The target is a Rieske domain-containing protein from Gammaproteobacteria.

Target sequence: MSDQRIVFSEDLQDGELRAIEHEGLHLLISRVAGQYFVTDNLCSHGRVLLSKGKLRGQHIICPLHGARFDVTTGQCLSGPTQQPLKTYPTERSTGELTILLEADESL

Starting nanobody, numbered sequentially along the chain: DVQLVESGGGLVQPGGSLRLSCAASESIARFNLLAWYRQGPGEQRELVAVITSERVAFYADSVKGRFTISRDNAKNMVYLLMSNLRPEDTAVYYCNRNNNGPWGQGTQVTVSS

Computed backbone of the complex, before any changes:
């Protein structure tokens, strides 16, 4: 199984979000305090995109269920469930962020 | 794949301190996010601290002000300094570059009088 990679040019300002859709995966890229974080873009409570919500500091609020997540840790801070967001490993080089995706073992 | 090996756990009294270490099998300089997780008895694994390649740290609310994550790229090490430990900090602690495995054996921290 080979790992998949997405290369993202570091072009966000603090407080900005970017949605990426890759082979059925919905990813959310966030910039907080000059640092980049990558999580699932689907709210853990349903099929609603978190990118349609608003990032305030390091917290994003799911627009459908009102769940609040910390994008830097994936922690669910409030809402109907405690399930955290999945986070993804990254590498930085020369103004680029490489996102490492897990290979789907069912393929 | 990078191997990450945890150590430094043990039995400690409430209010005590412990430093966990995570040794990487290859250079960590290119890794942006490095994190410590923990899994308590009967609980799901949770992220407790993350540090970026620029050495900016973020923490779960339950450990803020008590835990400090650091990284030493020259030694390929990630550390977790735990202070003012409480019984609810009892868990197996794991380090990882992102969370979905593979997981090492972890290092057990037990906070008990």
């Amino acid at each position: 199984m080979s790992d998949q990679r997405i290369v993202f040019s570091e072009d966000l300002q603090d407080g900005e979000l970017r949605a990426i859709e890759h082979e059925g995966l919905h990813l959310l890229i966030s910039r907080v305090a000059g640092q980049y974080f990558v999580t699932d873009n689907l709210c853990s409570h349903g099929r609603v995109l978190l990118s349609k919500g608003k990032l305030r500091g390091q917290h994003i609020i799911c627009p459908l269920h009102g769940a609040r997540f910390d994008v830097t840790t994936g922690q669910c801070l409030s809402g109907p469930t405690q399930q955290p967001l999945k986070t993804y490993p990254t590498e930085r080089s020369t103004g680029e962020l490489t996102i490492l995706l897990e290979a789907d073992e069912s393929l | 794949d990078v191997q990450l090996v945890e150590s430094g756990g043990g039995l400690v009294q409430p209010g005590g301190s412990l430093r966990l270490s995570c040794a990487a099998s290859e250079s960590i300089a290119r890794f942006n996010l490095l994190a410590w997780y923990r899994q308590g008895p009967g609980e799901q694994r949770e992220l407790v601290a993350v540090i970026t390649s620029e050495r900016v740290a973020f923490y779960a609310d339950s450990v803020k002000g008590r835990f400090t994550i650091s990284r030493d790229n020259a030694k390929n090490m990630v550390y977790l300094l735990m202070s003012n430990l409480r019984p609810e900090d009892t868990a197996v602690y794991y380090c990882n570059r992102n969370n979905n495995g593979p997981w090492g054996q972890g290092t057990q921290v037990t906070v008990s009088s």

All structures and binding outcomes here are computational predictions, and none has been measured.

The first mutant, S53R, comes out far behind the starting design in the prediction. Ser53, in the binder's CDR2, only grazes the target's Arg92, and with arginine in its place no reliable complex can be modelled. A long, positively charged side chain next to another arginine may bring both crowding and repulsion. The starting design remains the baseline.

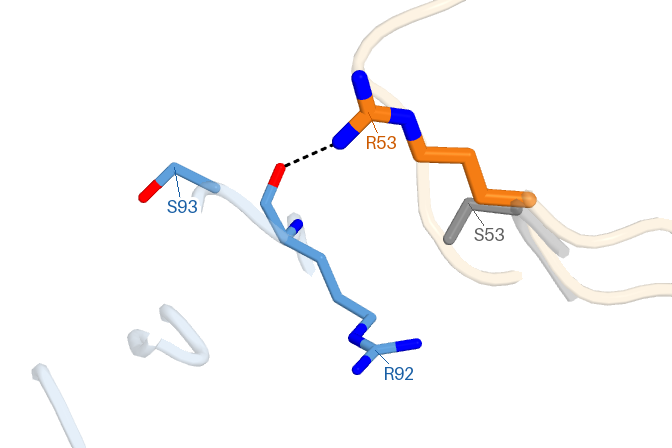
The S53R edit near the target's Arg92 and Ser93, with the old side chain gray, the new one orange and the target's residues blue. In every panel, a dashed line is a polar contact in that particular model; the discussion ignores those that don't recur across predictions.

T52D brings a large predicted loss. The binder's Thr52, also in CDR2, lies against the target's Gln35 and hydrogen bonds to it, whereas the mutant has no dependable pose. Aspartate is similar in size, but it lacks threonine's methyl group and hydrogen-bond donor, and its charge is probably costly to shield from water beside a neutral glutamine.

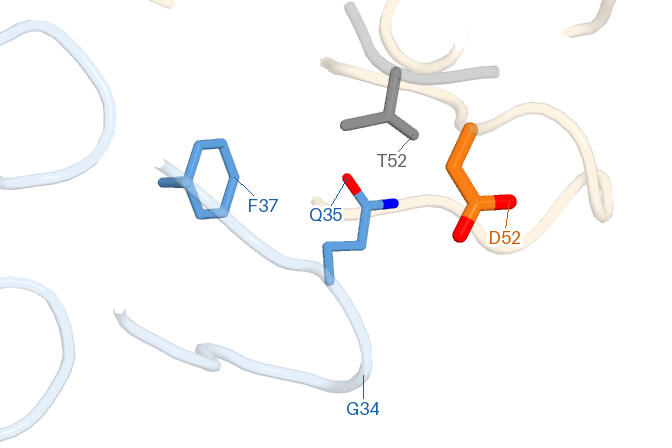
The T52D edit, with the target's Gly34, Gln35 and Phe37.

With F31G, the design ranks far worse in the prediction. Phe31, in the binder's CDR1, only brushes the target's Thr90 and Glu91, yet without it the binder has no convincing placement. Such light contact does not explain the result. Possibly the ring supports the shape of CDR1, while glycine leaves a gap and lets the backbone move more freely.

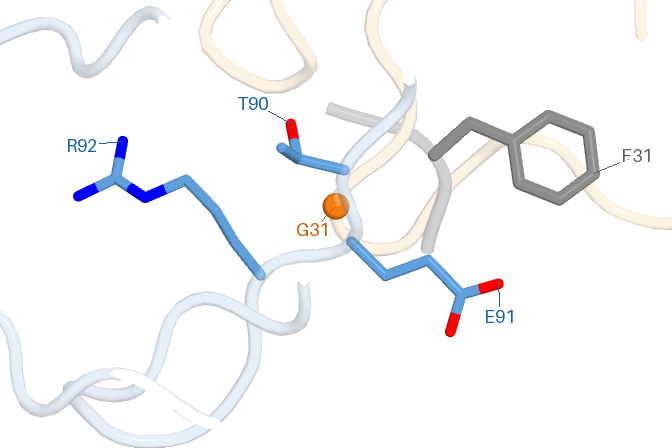
The F31G edit, overlaid on the baseline's pose, with the target's Thr90, Glu91 and Arg92.

N32Y falls far behind in the prediction. The binder's Asn32, in CDR1, nestles against the target's Thr90, Glu91 and Arg92, and hydrogen bonds to Thr90 through both its side chain and its backbone. Tyrosine yields no trustworthy complex. Backbone pairing holds two chains close together, so there is probably room here for a small amide but not for a ring.

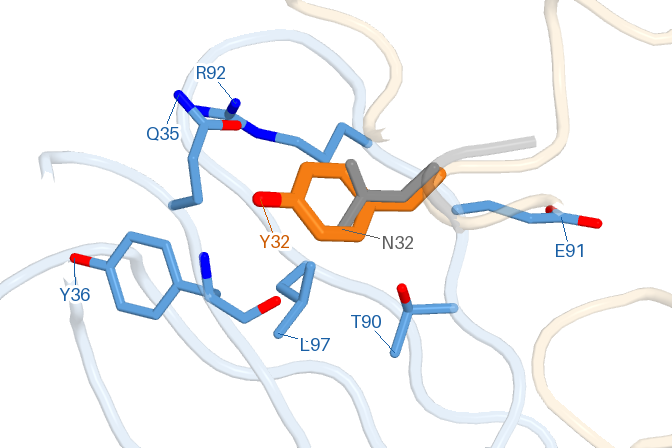
The N32Y edit, overlaid on the baseline's pose, with the target's Gln35, Tyr36, Thr90, Glu91, Arg92 and Leu97.

For V56R, the prediction is a large loss. Val56, in the binder's CDR2, rests against the target's Gln35, and the arginine mutant cannot be placed with confidence. Valine offers a compact, nonpolar surface for the glutamine to lie along. Arginine is much longer and charged, and may be hard to accommodate in the same space.

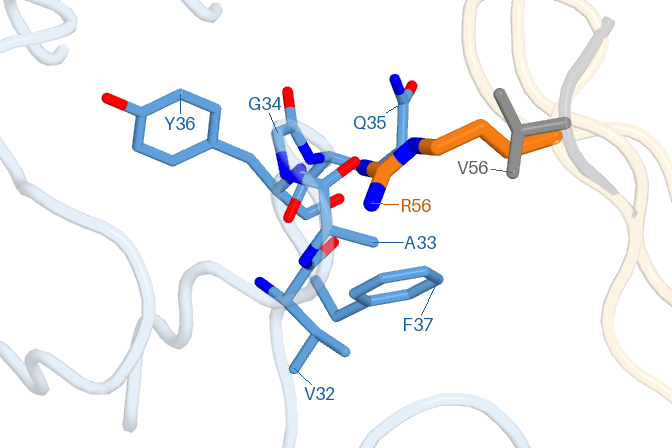
The V56R edit, overlaid on the baseline's pose, with the target's Val32 through Phe37.

F58Y ranks far worse in the prediction. Phe58, in the binder's CDR2, sits against the target's Gln35, Phe37 and Thr72, and tyrosine touches the same residues, so the contacts do not account for the drop. One possibility is that the added hydroxyl gives up water without finding a hydrogen-bond partner. Even a conservative edit can carry a heavy predicted cost.

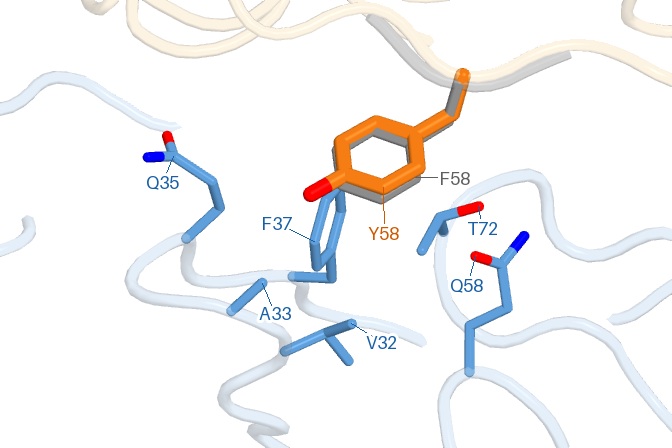
The F58Y edit, with the target's Val32, Ala33, Gln35, Phe37, Gln58 and Thr72.

The E54S mutant shows a large predicted loss. The binder's Glu54 links CDR2 to separate stretches of the target, lying against Gln35 and hydrogen bonding to it while forming a salt bridge with Arg92. With serine, no reliable pose emerges. Serine is neutral and much shorter, so it probably cannot reach these partners, and it cannot offset the arginine's charge.

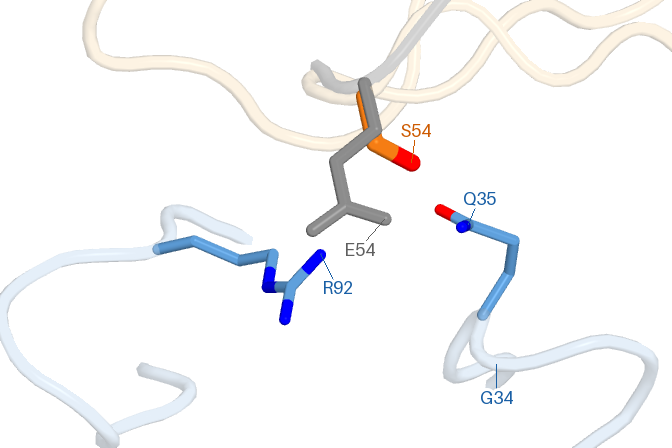
The E54S edit, overlaid on the baseline's pose, with the target's Gly34, Gln35 and Arg92.

R30Y comes out behind in the prediction. Arg30, in the binder's CDR1, lies along the target's Glu91 and forms a salt bridge with it, while its backbone hydrogen bonds to the backbone of the target's Arg92. Tyrosine keeps the close contact and the backbone bond but loses the salt bridge. This suggests that the positive charge adds something that surface contact alone cannot supply.

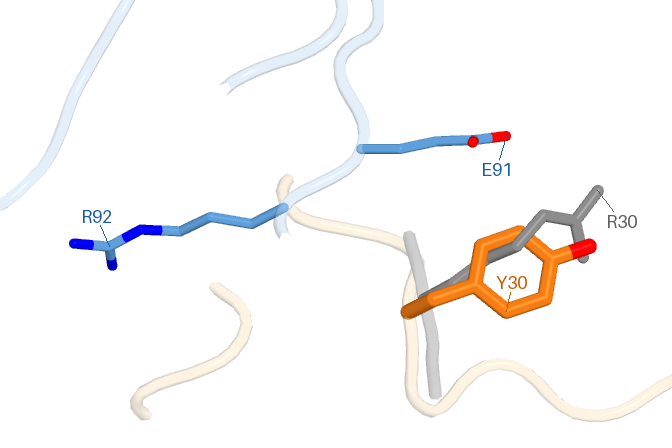
The R30Y edit, with the target's Glu91 and Arg92.

N99H ranks about level with the baseline in the prediction. Asn99, in the binder's CDR3, makes only glancing contact with the target's Thr87, and histidine settles more fully against that residue. A modest polar ring appears to be tolerated, but the closer contact brings no clear benefit. The edit is not carried forward.

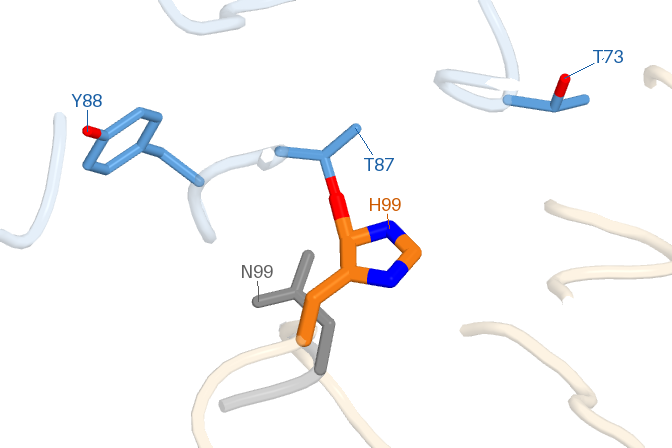
The N99H edit, with the target's Thr73, Thr87 and Tyr88.

A large predicted loss follows from F58T. The binder's Phe58 spans the target's Gln35, Phe37 and Thr72, and replacing it with threonine leaves no credible complex. The small polar side chain probably cannot cover the same surface. Taken with the tyrosine mutant, this suggests that the position needs both the size of the ring and its fully nonpolar character.

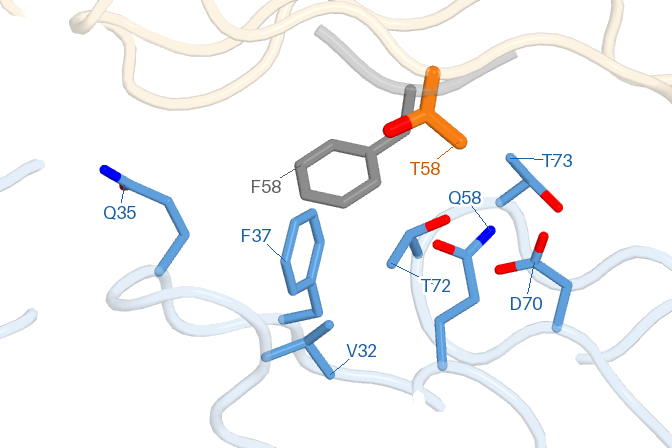
The F58T edit, with the target's Val32, Gln35, Phe37, Gln58, Asp70, Thr72 and Thr73.

T52W puts the design far behind in the prediction. The binder loses the Thr52 hydroxyl that hydrogen bonds to the target's Gln35, and the mutant has no well-defined pose. Tryptophan is probably too bulky for this close contact. Since aspartate also fares badly, the site seems to call for a side chain that is small, polar and uncharged.

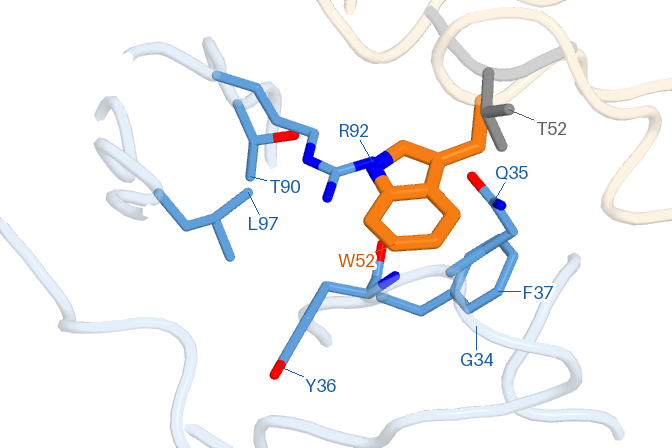
The T52W edit, overlaid on the baseline's pose, with the target's Gly34, Gln35, Tyr36, Phe37, Thr90, Arg92 and Leu97.

F31W comes out ahead in the prediction. Like phenylalanine, the binder's new Trp31 only skims the target's Thr90 and Glu91, and the new contacts appear elsewhere. The binder's Asn32 gains a hydrogen bond to the backbone of the target's Tyr36. In CDR3, the binder's Arg97 now leans against the target's Pro89 and hydrogen bonds to the backbone of Thr90. The larger ring may brace the loops in a better position, which would also fit the loss with glycine. This mutant becomes the baseline.

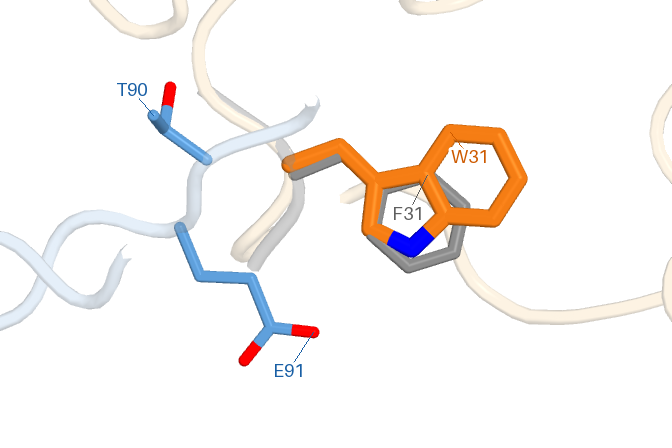
The F31W edit, with the target's Thr90 and Glu91.

Adding L33I gives a predicted gain over the new baseline. Leucine and isoleucine at this CDR1 position of the binder both contact the target's Phe37, so the contacts alone do not explain the difference. Isoleucine is just as nonpolar but branches closer to the backbone, which may steady the local structure or fit the aromatic ring more snugly. The baseline now carries F31W/L33I.

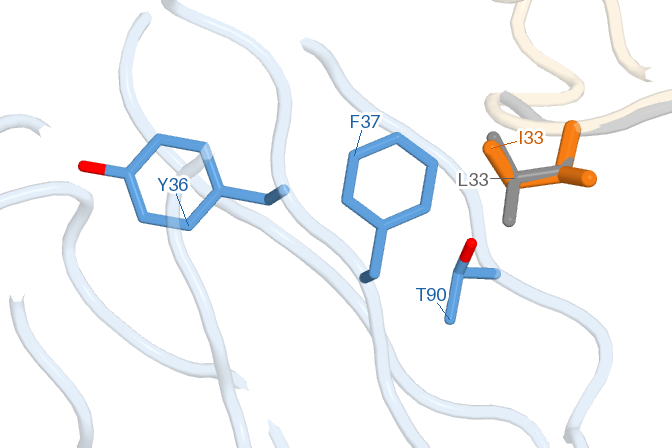
The L33I edit, with the target's Tyr36, Phe37 and Thr90.

N99F ranks far worse than this baseline in the prediction. The binder's Asn99 is now much more engaged than in the starting model. It lies against the target's Lys86 and Thr87 and hydrogen bonds to the backbones of Leu85 and Thr87, as well as to the Thr87 side chain. Phenylalanine retains only the bond from its own backbone to Thr87 and touches the target's Pro84 instead. Elsewhere, the binder's Phe58 gains contact with the target's Ala33, while the binder's Asn98 loses contact with the target's Tyr88. The new nonpolar contacts probably cannot make up for the lost hydrogen bonds.

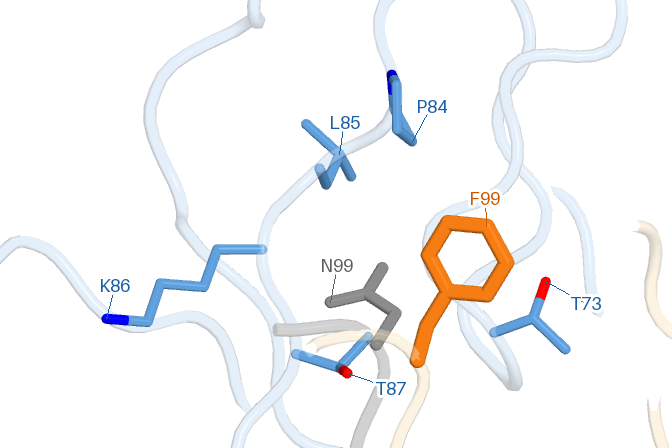
The N99F edit, with the target's Thr73, Pro84, Leu85, Lys86 and Thr87.

R30H produces a large predicted loss. Histidine preserves the binder's backbone hydrogen bond to the target's Arg92, but gives up both the salt bridge and the close contact that Arg30 makes with the target's Glu91. Being shorter and mostly uncharged at neutral pH, it is probably a poor stand-in for arginine. Tyrosine at least kept touching Glu91, which may explain its smaller loss, although it was compared with a different baseline.

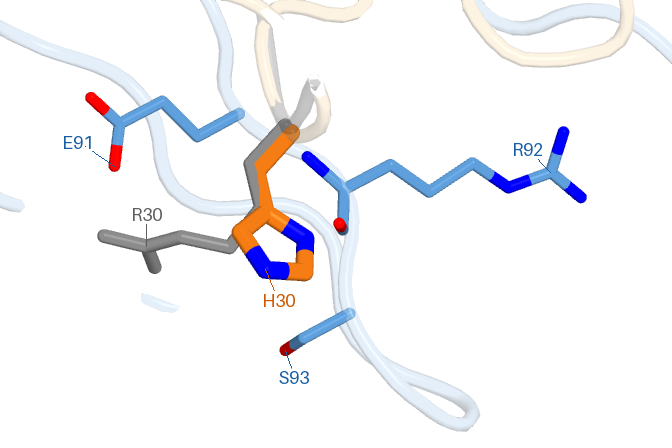
The R30H edit, with the target's Glu91, Arg92 and Ser93.

N32Y, this time added to F31W/L33I, comes out far behind in the prediction. In this baseline the binder's Asn32 hydrogen bonds to the target's Tyr36 backbone as well as to Thr90, and still nestles against Thr90, Glu91 and Arg92. Tyrosine again leaves no reliable pose. The edits on either side have apparently not made room for a ring.

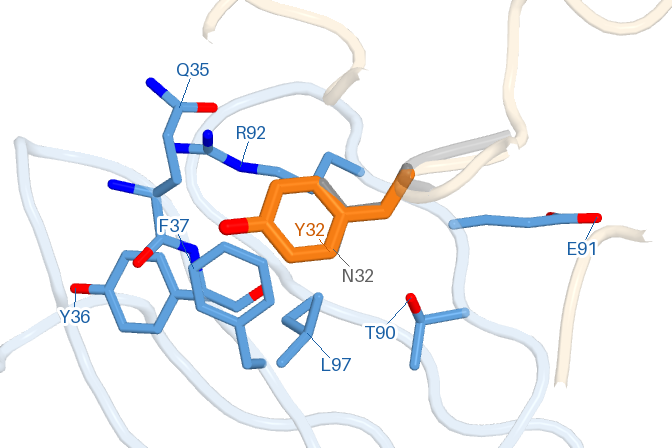
The N32Y edit, overlaid on the baseline's pose, with the target's Gln35, Tyr36, Phe37, Thr90, Glu91, Arg92 and Leu97.

The best design overall is F31W/L33I, which ranks far better than the start in the prediction and has a confidently modelled interface.

Final sequence: DVQLVESGGGLVQPGGSLRLSCAASESIARWNILAWYRQGPGEQRELVAVITSERVAFYADSVKGRFTISRDNAKNMVYLLMSNLRPEDTAVYYCNRNNNGPWGQGTQVTVSS

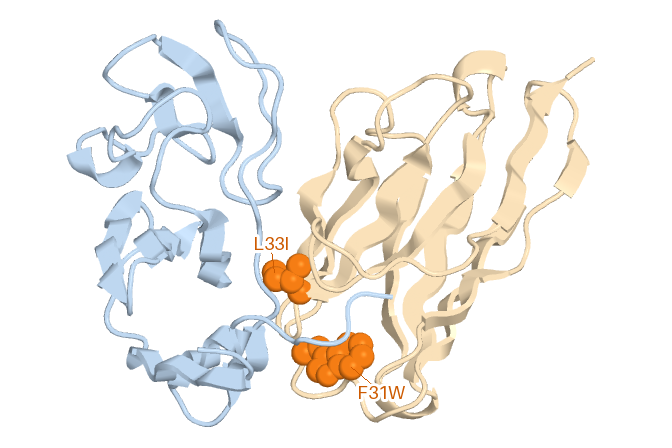
The whole final complex, with the target pale blue, the binder pale orange and the side chains changed by F31W/L33I as orange spheres.

Against this target, the predictions favor a binder that pairs closely with the stretch from Thr90 to Arg92 and matches its charges. On the binder, that means Arg30 for the target's Glu91, Glu54 for the target's Arg92, and a small amide at position 32 to hydrogen bond with Thr90 and the Tyr36 backbone. The binder's Arg97 also forms a salt bridge with Glu91, though it was never edited.

Around the target's Gln35 and Phe37, the predictions favor compact binder side chains, namely Thr52, Val56 and Ile33, together with the unmodified ring of Phe58. Along the target's Leu85 to Thr87, they favor a polar residue such as asparagine at binder position 99. At binder position 31 they favor a large aromatic residue, tryptophan over phenylalanine, probably for the support it gives its neighbours.

The binder edits they disfavor are those that remove the charge at 30 or 54, put a bulky ring at 32 or 52, or introduce a charge at 52, 53 or 56. Glycine at 31, a hydroxyl-bearing residue at 58 and phenylalanine at 99 are likewise predicted to weaken binding.